Side-chain edits to an antibody Fv modeled against a Bacillaceae DUF2642 protein

The target was a DUF2642 domain-containing protein from Bacillaceae: MSEYKHDYKHDHKHDHKKCKGIEDILRKLPPNSAVAGVYVNGGLVPLAAFSNLCDCLAYFIDEAGQVYVINVDSIDLIAFGEADVD

The starting Fv, with heavy and light chains each numbered sequentially, was: VH: QVHLVQSGAEVKEPGSSVTVSCKASGGTFSLGPASWVRQAPGQGLEWMGGINLILDTTTSAQRFQGRVTFTADESTTTVYMDLSSLRSDDTAVYYCARREIVEPDPDVWRTTNHLQSWGQGTLVTVSS VL: EIVMTQSPATLSLSSGERATLSCRASRSVYTYLAWYQQKPGQAPRLLIYDASTRATGFSARFAGSGSGTEFTLTISSLQSEDSAIYYCQQLRGRGRWTFGQGTKVEIK

Structure prediction before any mutation:
Amino acid sequence: MSEYKHDYKHDHKHDHKKCKGIEDILRKLPPNSAVAGVYVNGGLVPLAAFSNLCDCLAYFIDEAGQVYVINVDSIDLIAFGEADVD
Amino acid sequence: QVHLVQSGAEVKEPGSSVTVSCKASGGTFSLGPASWVRQAPGQGLEWMGGINLILDTTTSAQRFQGRVTFTADESTTTVYMDLSSLRSDDTAVYYCARREIVEPDPDVWRTTNHLQSWGQGTLVTVSS
Amino acid sequence: EIVMTQSPATLSLSSGERATLSCRASRSVYTYLAWYQQKPGQAPRLLIYDASTRATGFSARFAGSGSGTEFTLTISSLQSEDSAIYYCQQLRGRGRWTFGQGTKVEIK
């Protein structure tokens, strides 16, 4: 067995609480992936790109270059779309 | 709020390099991005670039690419701008400026883009 | 690169008059626009952000407006302490922000 610890990434269950689509989607996104926005507590947060995921926090950049830090557990939906990059 | 203190004035020869430091003090030390803006004598403001400590990235205005480097030392809350291959038209006051962090929602916070806090400026003179 | 153009270059007015400063972007910056005031020998000071929100410490005589490509700074009832150079800055585009060349306001 490799050192990446298949038990740590154990997939014996797809607990919808643990395997929420949002966190799994973000974990697989490359840096700078286009994101038009995310919904947090029913409100749209307009964005441009995903940066990274770290310690249950998702990092984004909007069209003005403002950095957003959002609790992943509070993201209801990710709206993908083409980033308007100047 | 946050106070920005820059290193002292420097006189440099053409072809050399300069490092300007900008230390944040007072209040809660911000992890927010730092920007550098210069102003030649009698001229307007020119954005040079900056460092984003939240994203661990740097950005430079195209005219300075290859000549400017931005770094930071988090333990001393200090950011640095290194400008190389100095020319007489690099004579200017160099300002550091910081953006703020705001919390529009309990689960969301962001940086601002506007430059709320400014250092006092550092005069760099490049002999002609 | 988004080019910011300010007009006029110099605005000479009497105390009490209304000053109108223009800032134009080469493409839309939405409302991501700031204004700064700079007095001689001083660092710039944030005056307006988000096109129209006044920074703490500035009188209601200062008002920003506009969106897209056209922005205005208005100073009602000009005072002697308002003599300064005013810069706009676009804050759209990821970290490639640019300033206008400035408008100098002079009080006679």
């Amino acid at each position: 067995m490799s050192e990446y610890k298949h038990d740590y990434k154990h997939d014996h269950k797809h607990d919808h609480k643990k395997c929420k689509g949002i966190e799994d989607i973000l974990r697989k996104l490359p840096p700078n992936s286009a994101v038009a926005g995310v919904y947090v507590n029913g409100g749209l947060v307009p964005l441009a790109a995903f940066s990274n995921l770290c310690d249950c926090l998702a990092y984004f950049i909007d069209e003005a270059g403002q950095v957003y830090v959002i609790n992943v557990d509070s993201i209801d939906l990710i709206a993908f779309g083409e980033a308007d990059v100047d | 709020q946050v106070h920005l203190v820059q290193s002292g004035a420097e006189v440099k020869e053409p072809g050399s390099s300069v490092t300007v430091s900008c230390k944040a003090s007072g209040g809660t030390f911000s992890l927010g991005p730092a920007s550098w803006v210069r102003q030649a004598p009698g001229q307007g403001l020119e954005w040079m670039g900056g460092i984003n400590l939240i994203l661990d990235t740097t950005t430079s205005a195209q005219r300075f690419q290859g000549r400017v480097t931005f770094t930071a030392d988090e333990s001393t809350t200090t950011v640095y701008m290194d400008l190389s291959s100095l020319r007489s038209d690099d004579t200017a006051v160099y300002y550091c400026a910081r953006r703020e962090i705001v919390e529009p929602d309990p689960d969301v916070w962001r940086t601002t883009n506007h430059l709320q806090s400014w250092g006092q400026g550092t005069l760099v003179t490049v002999s002609s | 690169e988004i080019v910011m153009t300010q007009s006029p270059a110099t605005l000479s007015l009497s105390s009490g008059e209304r000053a109108t400063l223009s800032c134009r972007a080469s493409r839309s910056v939405y409302t991501y626009l700031a204004w700064y005031q700079q007095k001689p020998g001083q660092a710039p000071r944030l005056l307006i952000y988000d096109a129209s929100t006044r920074a703490t410490g500035f009188s209601a005589r200062f008002a920003g407006s506009g969106s897209g490509t056209e922005f205005t700074l208005t100073i009602s009832s000009l005072q002697s302490e308002d003599s300064a150079i005013y810069y706009c800055q676009q804050l759209r585009g990821r970290g490639r922000w640019t300033f206008g060349q400035g408008t100098k306001v002079e009080i006679k």

All structures and effects on binding were computed estimates, not measured results.

Step 1 changed heavy aspartate 107, in CDR-H3, to tyrosine. The aspartate hydrogen-bonded to target Asn41 and Ser74, rested against Asn71 and Ser74, and paired its backbone with Asn71. When the edit was modeled, the complex was destabilized. No reliable pose emerged, but a bulky ring probably could not replace a small carboxylate among these polar residues.

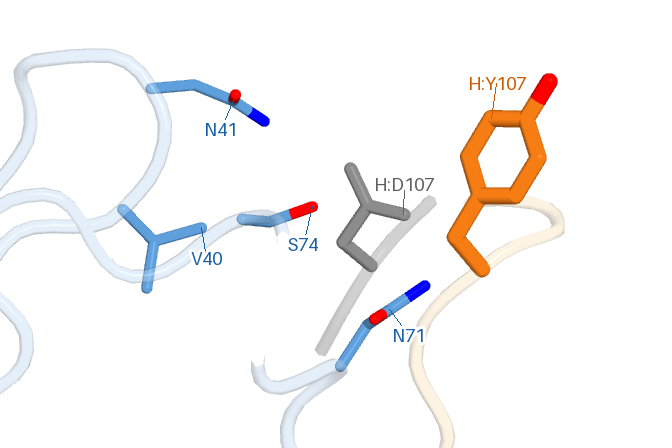
Heavy aspartate 107 (gray) to tyrosine (orange), overlaid on the earlier pose beside target Asn41, Asn71 and Ser74 (blue). Here and below, any dashes link polar atoms that lie close in one sampled model; some don't hold up in repeat predictions, and the text doesn't count them.

Step 2 changed the same heavy aspartate 107 to glutamate. In our computational screen, this was predicted to weaken binding. The pose was again uncertain. Since glutamate kept the charge and added only a methylene, the site appeared sensitive to side-chain length.

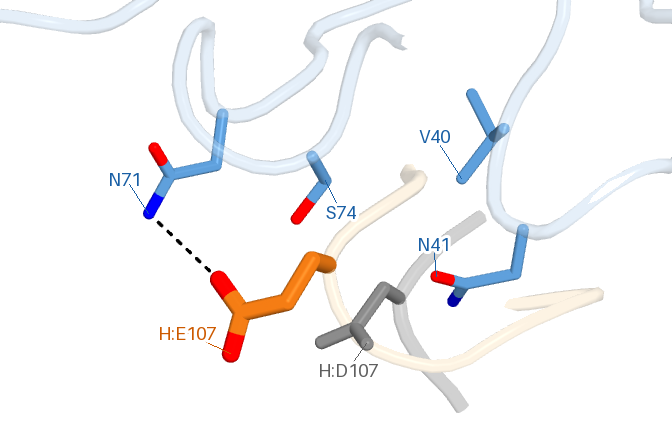
Heavy aspartate 107 to glutamate, with target Asn41, Asn71 and Ser74.

Step 3 changed light glycine 93 to proline and light arginine 94 to serine, both in CDR-L3. The glycine grazed target Glu63 and Ala64, while the arginine lay against Ile61, Gly65 and Val85. Predicted engagement fell relative to the incumbent, the best design so far. The variant could not be placed confidently; proline may have constrained the loop, or serine may have covered too little surface.

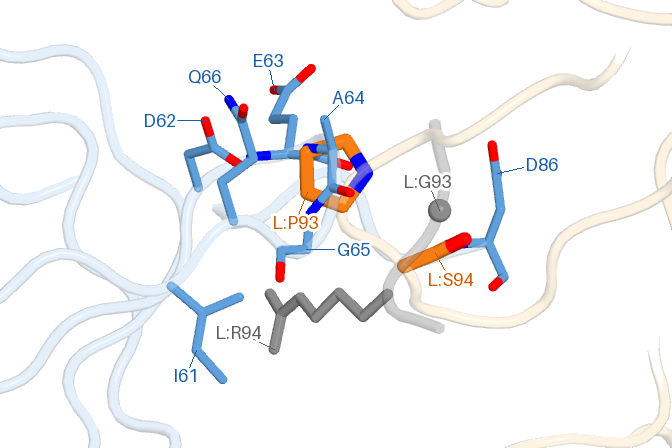
Light glycine 93 to proline and arginine 94 to serine, overlaid on the earlier pose near target Ile61, Glu63, Ala64 and Gly65.

Step 4 changed heavy leucine 55 to phenylalanine and light tyrosine 32 to serine. The leucine, in CDR-H2, sat on target Tyr59, Ile61 and Val67, and the tyrosine, in CDR-L1, covered Ala64. The modeled complex was less stable. With no dependable pose, crowding by phenylalanine and loss of the tyrosine ring were equally plausible causes.

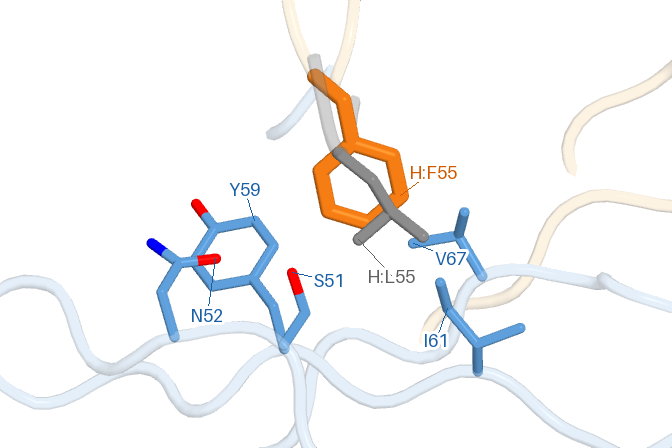
Heavy leucine 55 to phenylalanine, with target Tyr59, Ile61 and Val67.

Step 5 changed heavy arginine 110, in CDR-H3, to lysine. The arginine hydrogen-bonded to target Gln66 and lay along Gln66 and Tyr68. The edit was predicted to strengthen binding, and the variant became the incumbent. Lysine kept both packing contacts without the hydrogen bond, and heavy Asp107 lost its bond to target Asn41. These contacts did not explain the gain.

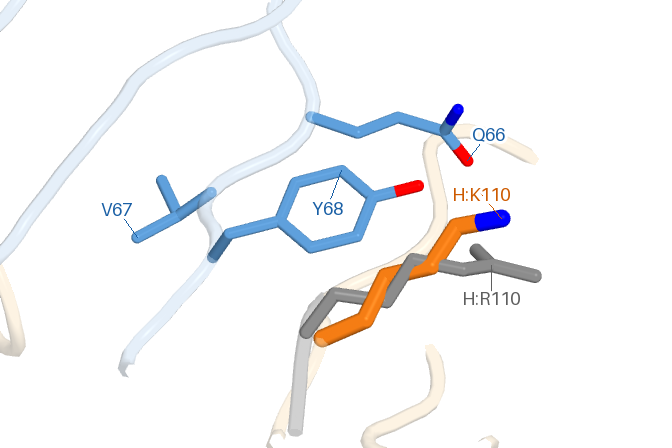
Heavy arginine 110 to lysine, with target Gln66 and Tyr68.

Step 6 changed heavy tryptophan 109 to tyrosine and light arginine 96 to proline. The CDR-H3 tryptophan packed against target Val69 and shared a backbone hydrogen bond with it; the CDR-L3 arginine had no persistent contact. Computed engagement was reduced. Tyrosine preserved both interactions and proline stayed off the target, but heavy Asn113 lost its bond to the backbone of target Ala64. Either a smaller ring or an altered loop could have contributed.

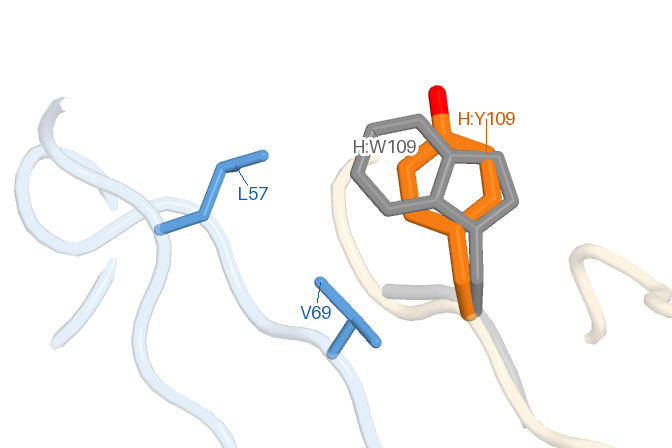
Heavy tryptophan 109 to tyrosine, with target Leu57 and Val69.

Step 7 changed light tyrosine 32, which covered target Ala64, to lysine. When this was modeled, the complex was strongly destabilized. No trustworthy pose was obtained. The single edit showed that this position mattered, perhaps because a flexible, charged chain made a poor substitute for a broad ring over the alanine methyl group.

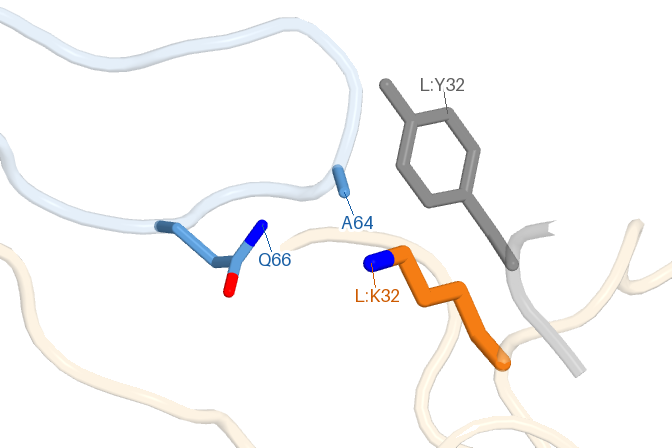
Light tyrosine 32 to lysine, with target Ala64 and Gln66.

Step 8 changed heavy isoleucine 54, in CDR-H2, to leucine and light arginine 94 to leucine. In the incumbent they contacted target Tyr59 and Ile61, respectively. The pair was predicted to strengthen binding and was carried forward. Heavy Leu54 rested on target Val67, and light Leu94 on Ile61 and Gly65. Heavy Lys110 gained a hydrogen bond to target Gln66, while heavy Asn113 lost its bond to Ala64. Leucine plausibly suited these nonpolar surfaces, though neither edit could be credited alone.

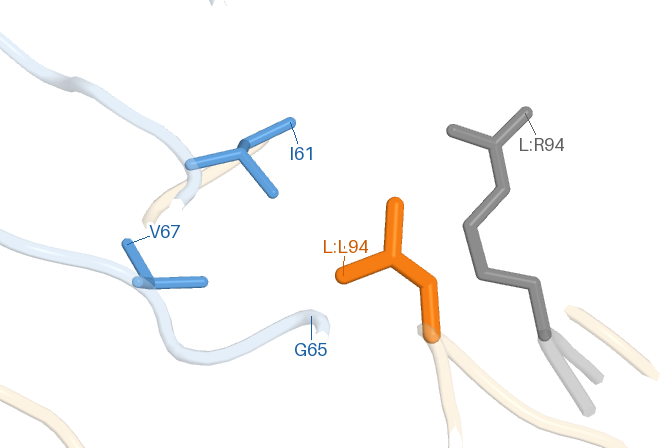
Light arginine 94 to leucine, with the old binder overlaid on the new pose near target Ile61, Gly65 and Val67.

Step 9 changed heavy lysine 110 back to arginine and light tyrosine 32 to asparagine. The lysine bonded to target Gln66 and leaned on Tyr68, and the tyrosine still covered Ala64. Predicted engagement dropped far below that of the incumbent. Arginine retained the lysine's contacts and added packing on Gln66, whereas asparagine scarcely reached Ala64. Steps 5 and 7 suggested that both edits carried a cost.

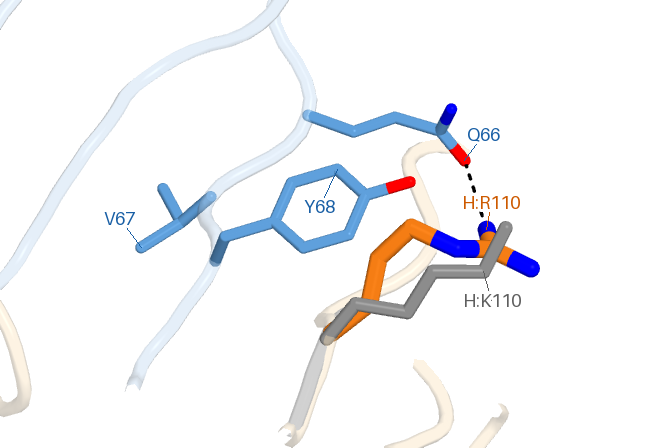
Heavy lysine 110 to arginine, with target Gln66 and Tyr68.

Step 10 changed heavy tryptophan 109 to tyrosine and heavy lysine 110 to arginine. The tryptophan engaged target Val69, and the lysine Gln66 and Tyr68. In the model, the complex was destabilized. Tyrosine kept the backbone bond but no longer packed on Val69, and arginine kept only Tyr68. Thinner contact along this target strand was a likely cause.

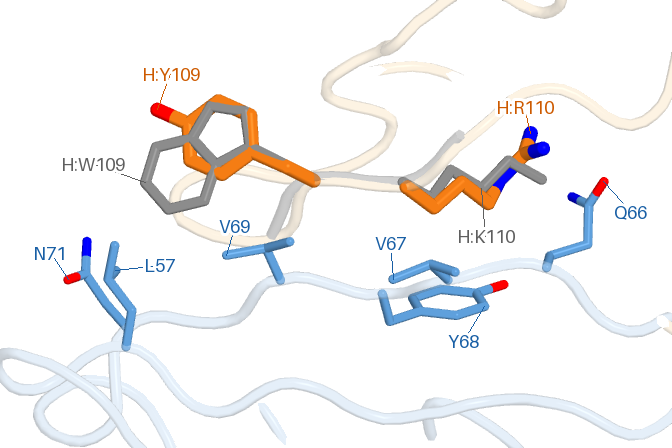
Heavy tryptophan 109 to tyrosine and lysine 110 to arginine, with target Gln66, Tyr68 and Val69.

Step 11 changed heavy threonine 111 to glycine and light tyrosine 32 to leucine. The CDR-H3 threonine packed on target Val67 and bonded to its backbone through both main chain and hydroxyl; the tyrosine lay over Ala64. Binding was predicted to weaken greatly. Glycine retained only the main-chain bond, and heavy Lys110 traded its hydrogen bond to target Gln66 for packing. Leucine still reached Ala64, so the missing threonine side chain was the more visible defect, although losing the ring may also have mattered.

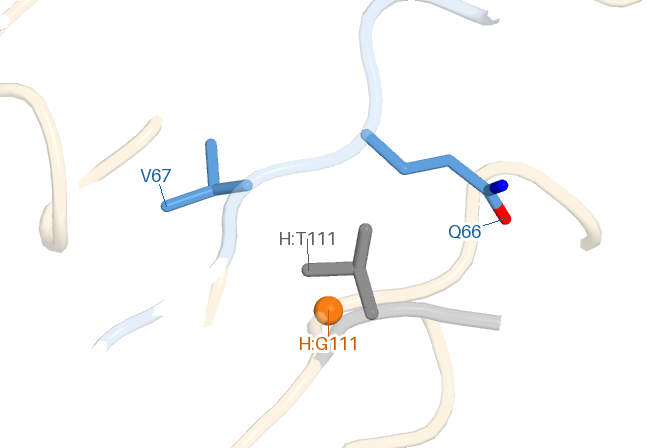
Heavy threonine 111 to glycine, with target Gln66 and Val67.

Step 12 changed heavy leucine 54 to methionine and heavy tryptophan 109 to tyrosine. These rested on target Val67 and Val69, respectively. Computed engagement was sharply reduced. Methionine maintained its contact, but tyrosine kept only the backbone bond, and heavy Thr111 stopped packing on target Val67. All three variants carrying this tyrosine had fared worse, suggesting a preference for the larger indole, although each included a second edit.

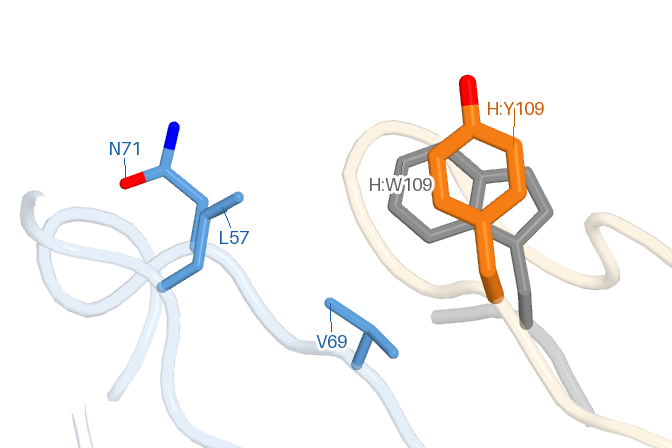
Heavy tryptophan 109 to tyrosine, with target Leu57, Val69 and Asn71.

Step 13 changed heavy arginine 99, in CDR-H3, to glutamine and light threonine 31, in CDR-L1, to lysine. The arginine brushed target Gly65 and Gln66, and the threonine had no lasting contact. When the pair was modeled, the complex was stabilized, and both edits entered the incumbent. Neither new residue touched the target consistently, so direct contacts offered no explanation.

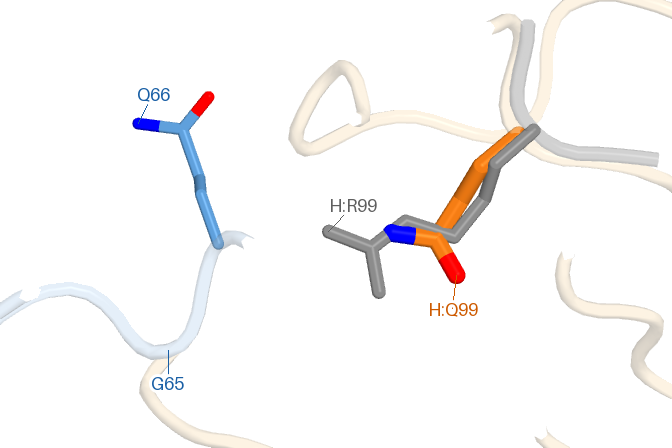
Heavy arginine 99 to glutamine, with target Gly65 and Gln66.

Step 14 changed heavy asparagine 52, in CDR-H2, to tyrosine and light leucine 94 to asparagine. The asparagine only skimmed target Val67, while the leucine lay on Ile61 and Gly65. The edits were predicted to weaken binding. Tyrosine settled on Val67, but the new asparagine hardly met Ile61 or Gly65. Heavy Leu54 lost target Val67, heavy Leu55 exchanged Ile61 for Tyr59, and a hydrogen bond to Gln66 passed from heavy Lys110 to the heavy Asn113 backbone. The ring may have displaced its neighbors, and, as in step 3, a small polar residue may have suited light position 94 poorly.

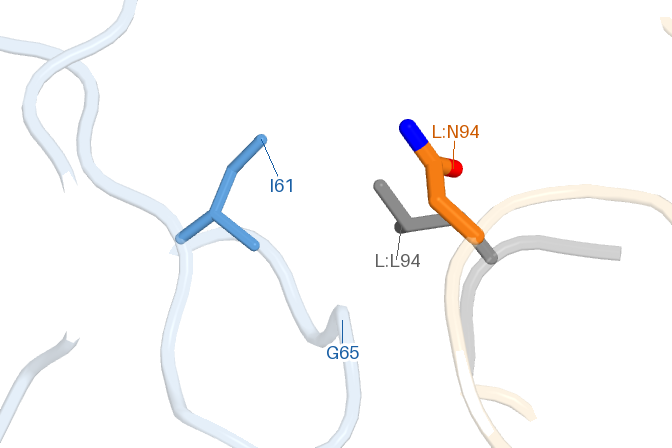
Light leucine 94 to asparagine, with target Ile61 and Gly65.

Step 15 changed light tyrosine 30, in CDR-L1, to lysine and light leucine 91, in CDR-L3, to glycine. The tyrosine had no stable contact, and the leucine just reached target Ala64. Predicted engagement improved, and the variant became the incumbent. Lysine lay against target Glu63 and Asp86 and formed a salt bridge with Glu63, while glycine grazed Ala64 and Gln66. Heavy Gln99 and Thr111 replaced heavy Lys110 in bonding to target Gln66, and heavy Leu55 regained Tyr59. Heavy Thr111 lost its packing on target Val67, and light Gly93 its backbone bond to Ala64. Charge complementarity probably helped, but room freed by the glycine could also have contributed.

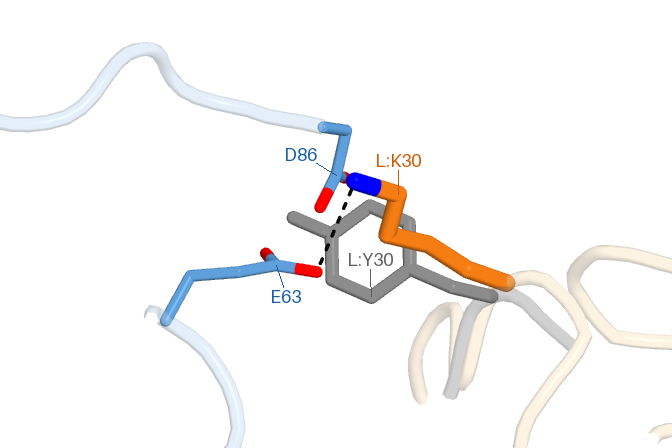
Light tyrosine 30 to lysine, with the old binder overlaid on the new pose near target Glu63 and Asp86.

Step 16 changed heavy leucine 55 to proline and light glycine 93 to tyrosine. The leucine spanned target Tyr59, Ile61 and Val67, and the glycine was marginally in touch with Ala64. The modeled complex was markedly destabilized. Proline contacted target Asn52 and Tyr59, leaving Ile61 and Val67, while tyrosine remained at the fringe of Ala64. Heavy Leu54 picked up target Tyr59 and light Leu94 picked up Gly65, but light Arg92 lost its Glu63 salt bridge and Ala64 packing. Both the hydrophobic and the charged contacts seemed to have suffered.

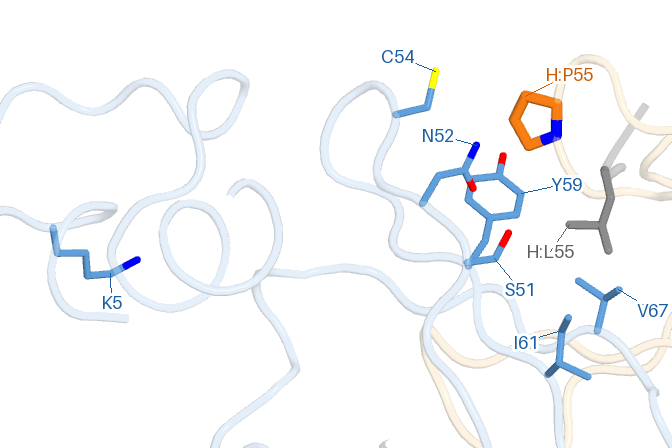
Heavy leucine 55 to proline, with target Asn52, Tyr59, Ile61 and Val67.

Step 17 changed heavy leucine 53, in CDR-H2, to isoleucine and heavy threonine 111 to alanine. The leucine made no regular contact, whereas the threonine bonded to target Gln66 and twice to the Val67 backbone. Binding was predicted to be much weaker. Isoleucine stayed clear of the target, alanine kept only the main-chain bond, and heavy Leu54 lost target Val67. Together with step 11, this implicated the threonine hydroxyl without isolating it.

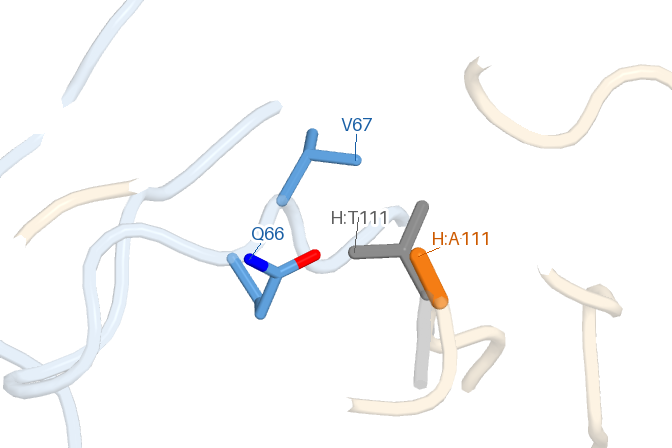
Heavy threonine 111 to alanine, with target Gln66 and Val67.

The best design was the incumbent from step 15, which had a confidently modeled interface and was predicted to bind far better than the starting Fv. It carried heavy Leu54, Gln99 and Lys110 and light Lys30, Lys31, Gly91 and Leu94: VH: QVHLVQSGAEVKEPGSSVTVSCKASGGTFSLGPASWVRQAPGQGLEWMGGINLLLDTTTSAQRFQGRVTFTADESTTTVYMDLSSLRSDDTAVYYCARQEIVEPDPDVWKTTNHLQSWGQGTLVTVSS VL: EIVMTQSPATLSLSSGERATLSCRASRSVKKYLAWYQQKPGQAPRLLIYDASTRATGFSARFAGSGSGTEFTLTISSLQSEDSAIYYCQQGRGLGRWTFGQGTKVEIK

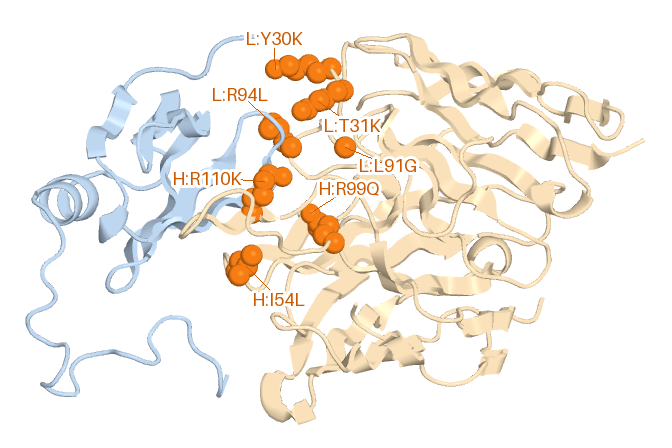
The final complex, with the target pale blue, the binder pale orange and side chains differing from the start as orange spheres.

Overall, the predictions favored a CDR-H3 that ran alongside a target strand, with heavy positions 107, 109 and 111 pairing their backbones with target Asn71, Val69 and Val67. The preferred heavy side chains were a short aspartate at 107 for target Ser74, tryptophan at 109 over Val69, lysine at 110 against Tyr68, and threonine at 111, whose hydroxyl reached Gln66 and the Val67 backbone. Heavy Val108, never varied, packed on target Val40, Tyr68 and Ile70, and heavy Gln99 added a bond to Gln66.

Beside this strand, the models favored heavy leucines 54 and 55 on the hydrophobic patch of target Tyr59, Ile61 and Val67. Light Lys30 and Arg92 supplied positive charge for target Glu63 and Asp86. Light Tyr32 covered target Ala64 and bonded to Glu63, while light Leu94 ended up packed and backbone-bonded to Ala64.

The predictions argued most directly against enlarging heavy Asp107 or putting lysine in place of light Tyr32. On the weaker evidence of paired edits, they also disfavored other replacements of that tyrosine, shrinking heavy Trp109 or Thr111, proline or phenylalanine at heavy 55, replacing light Gly93, and small polar residues at light 94.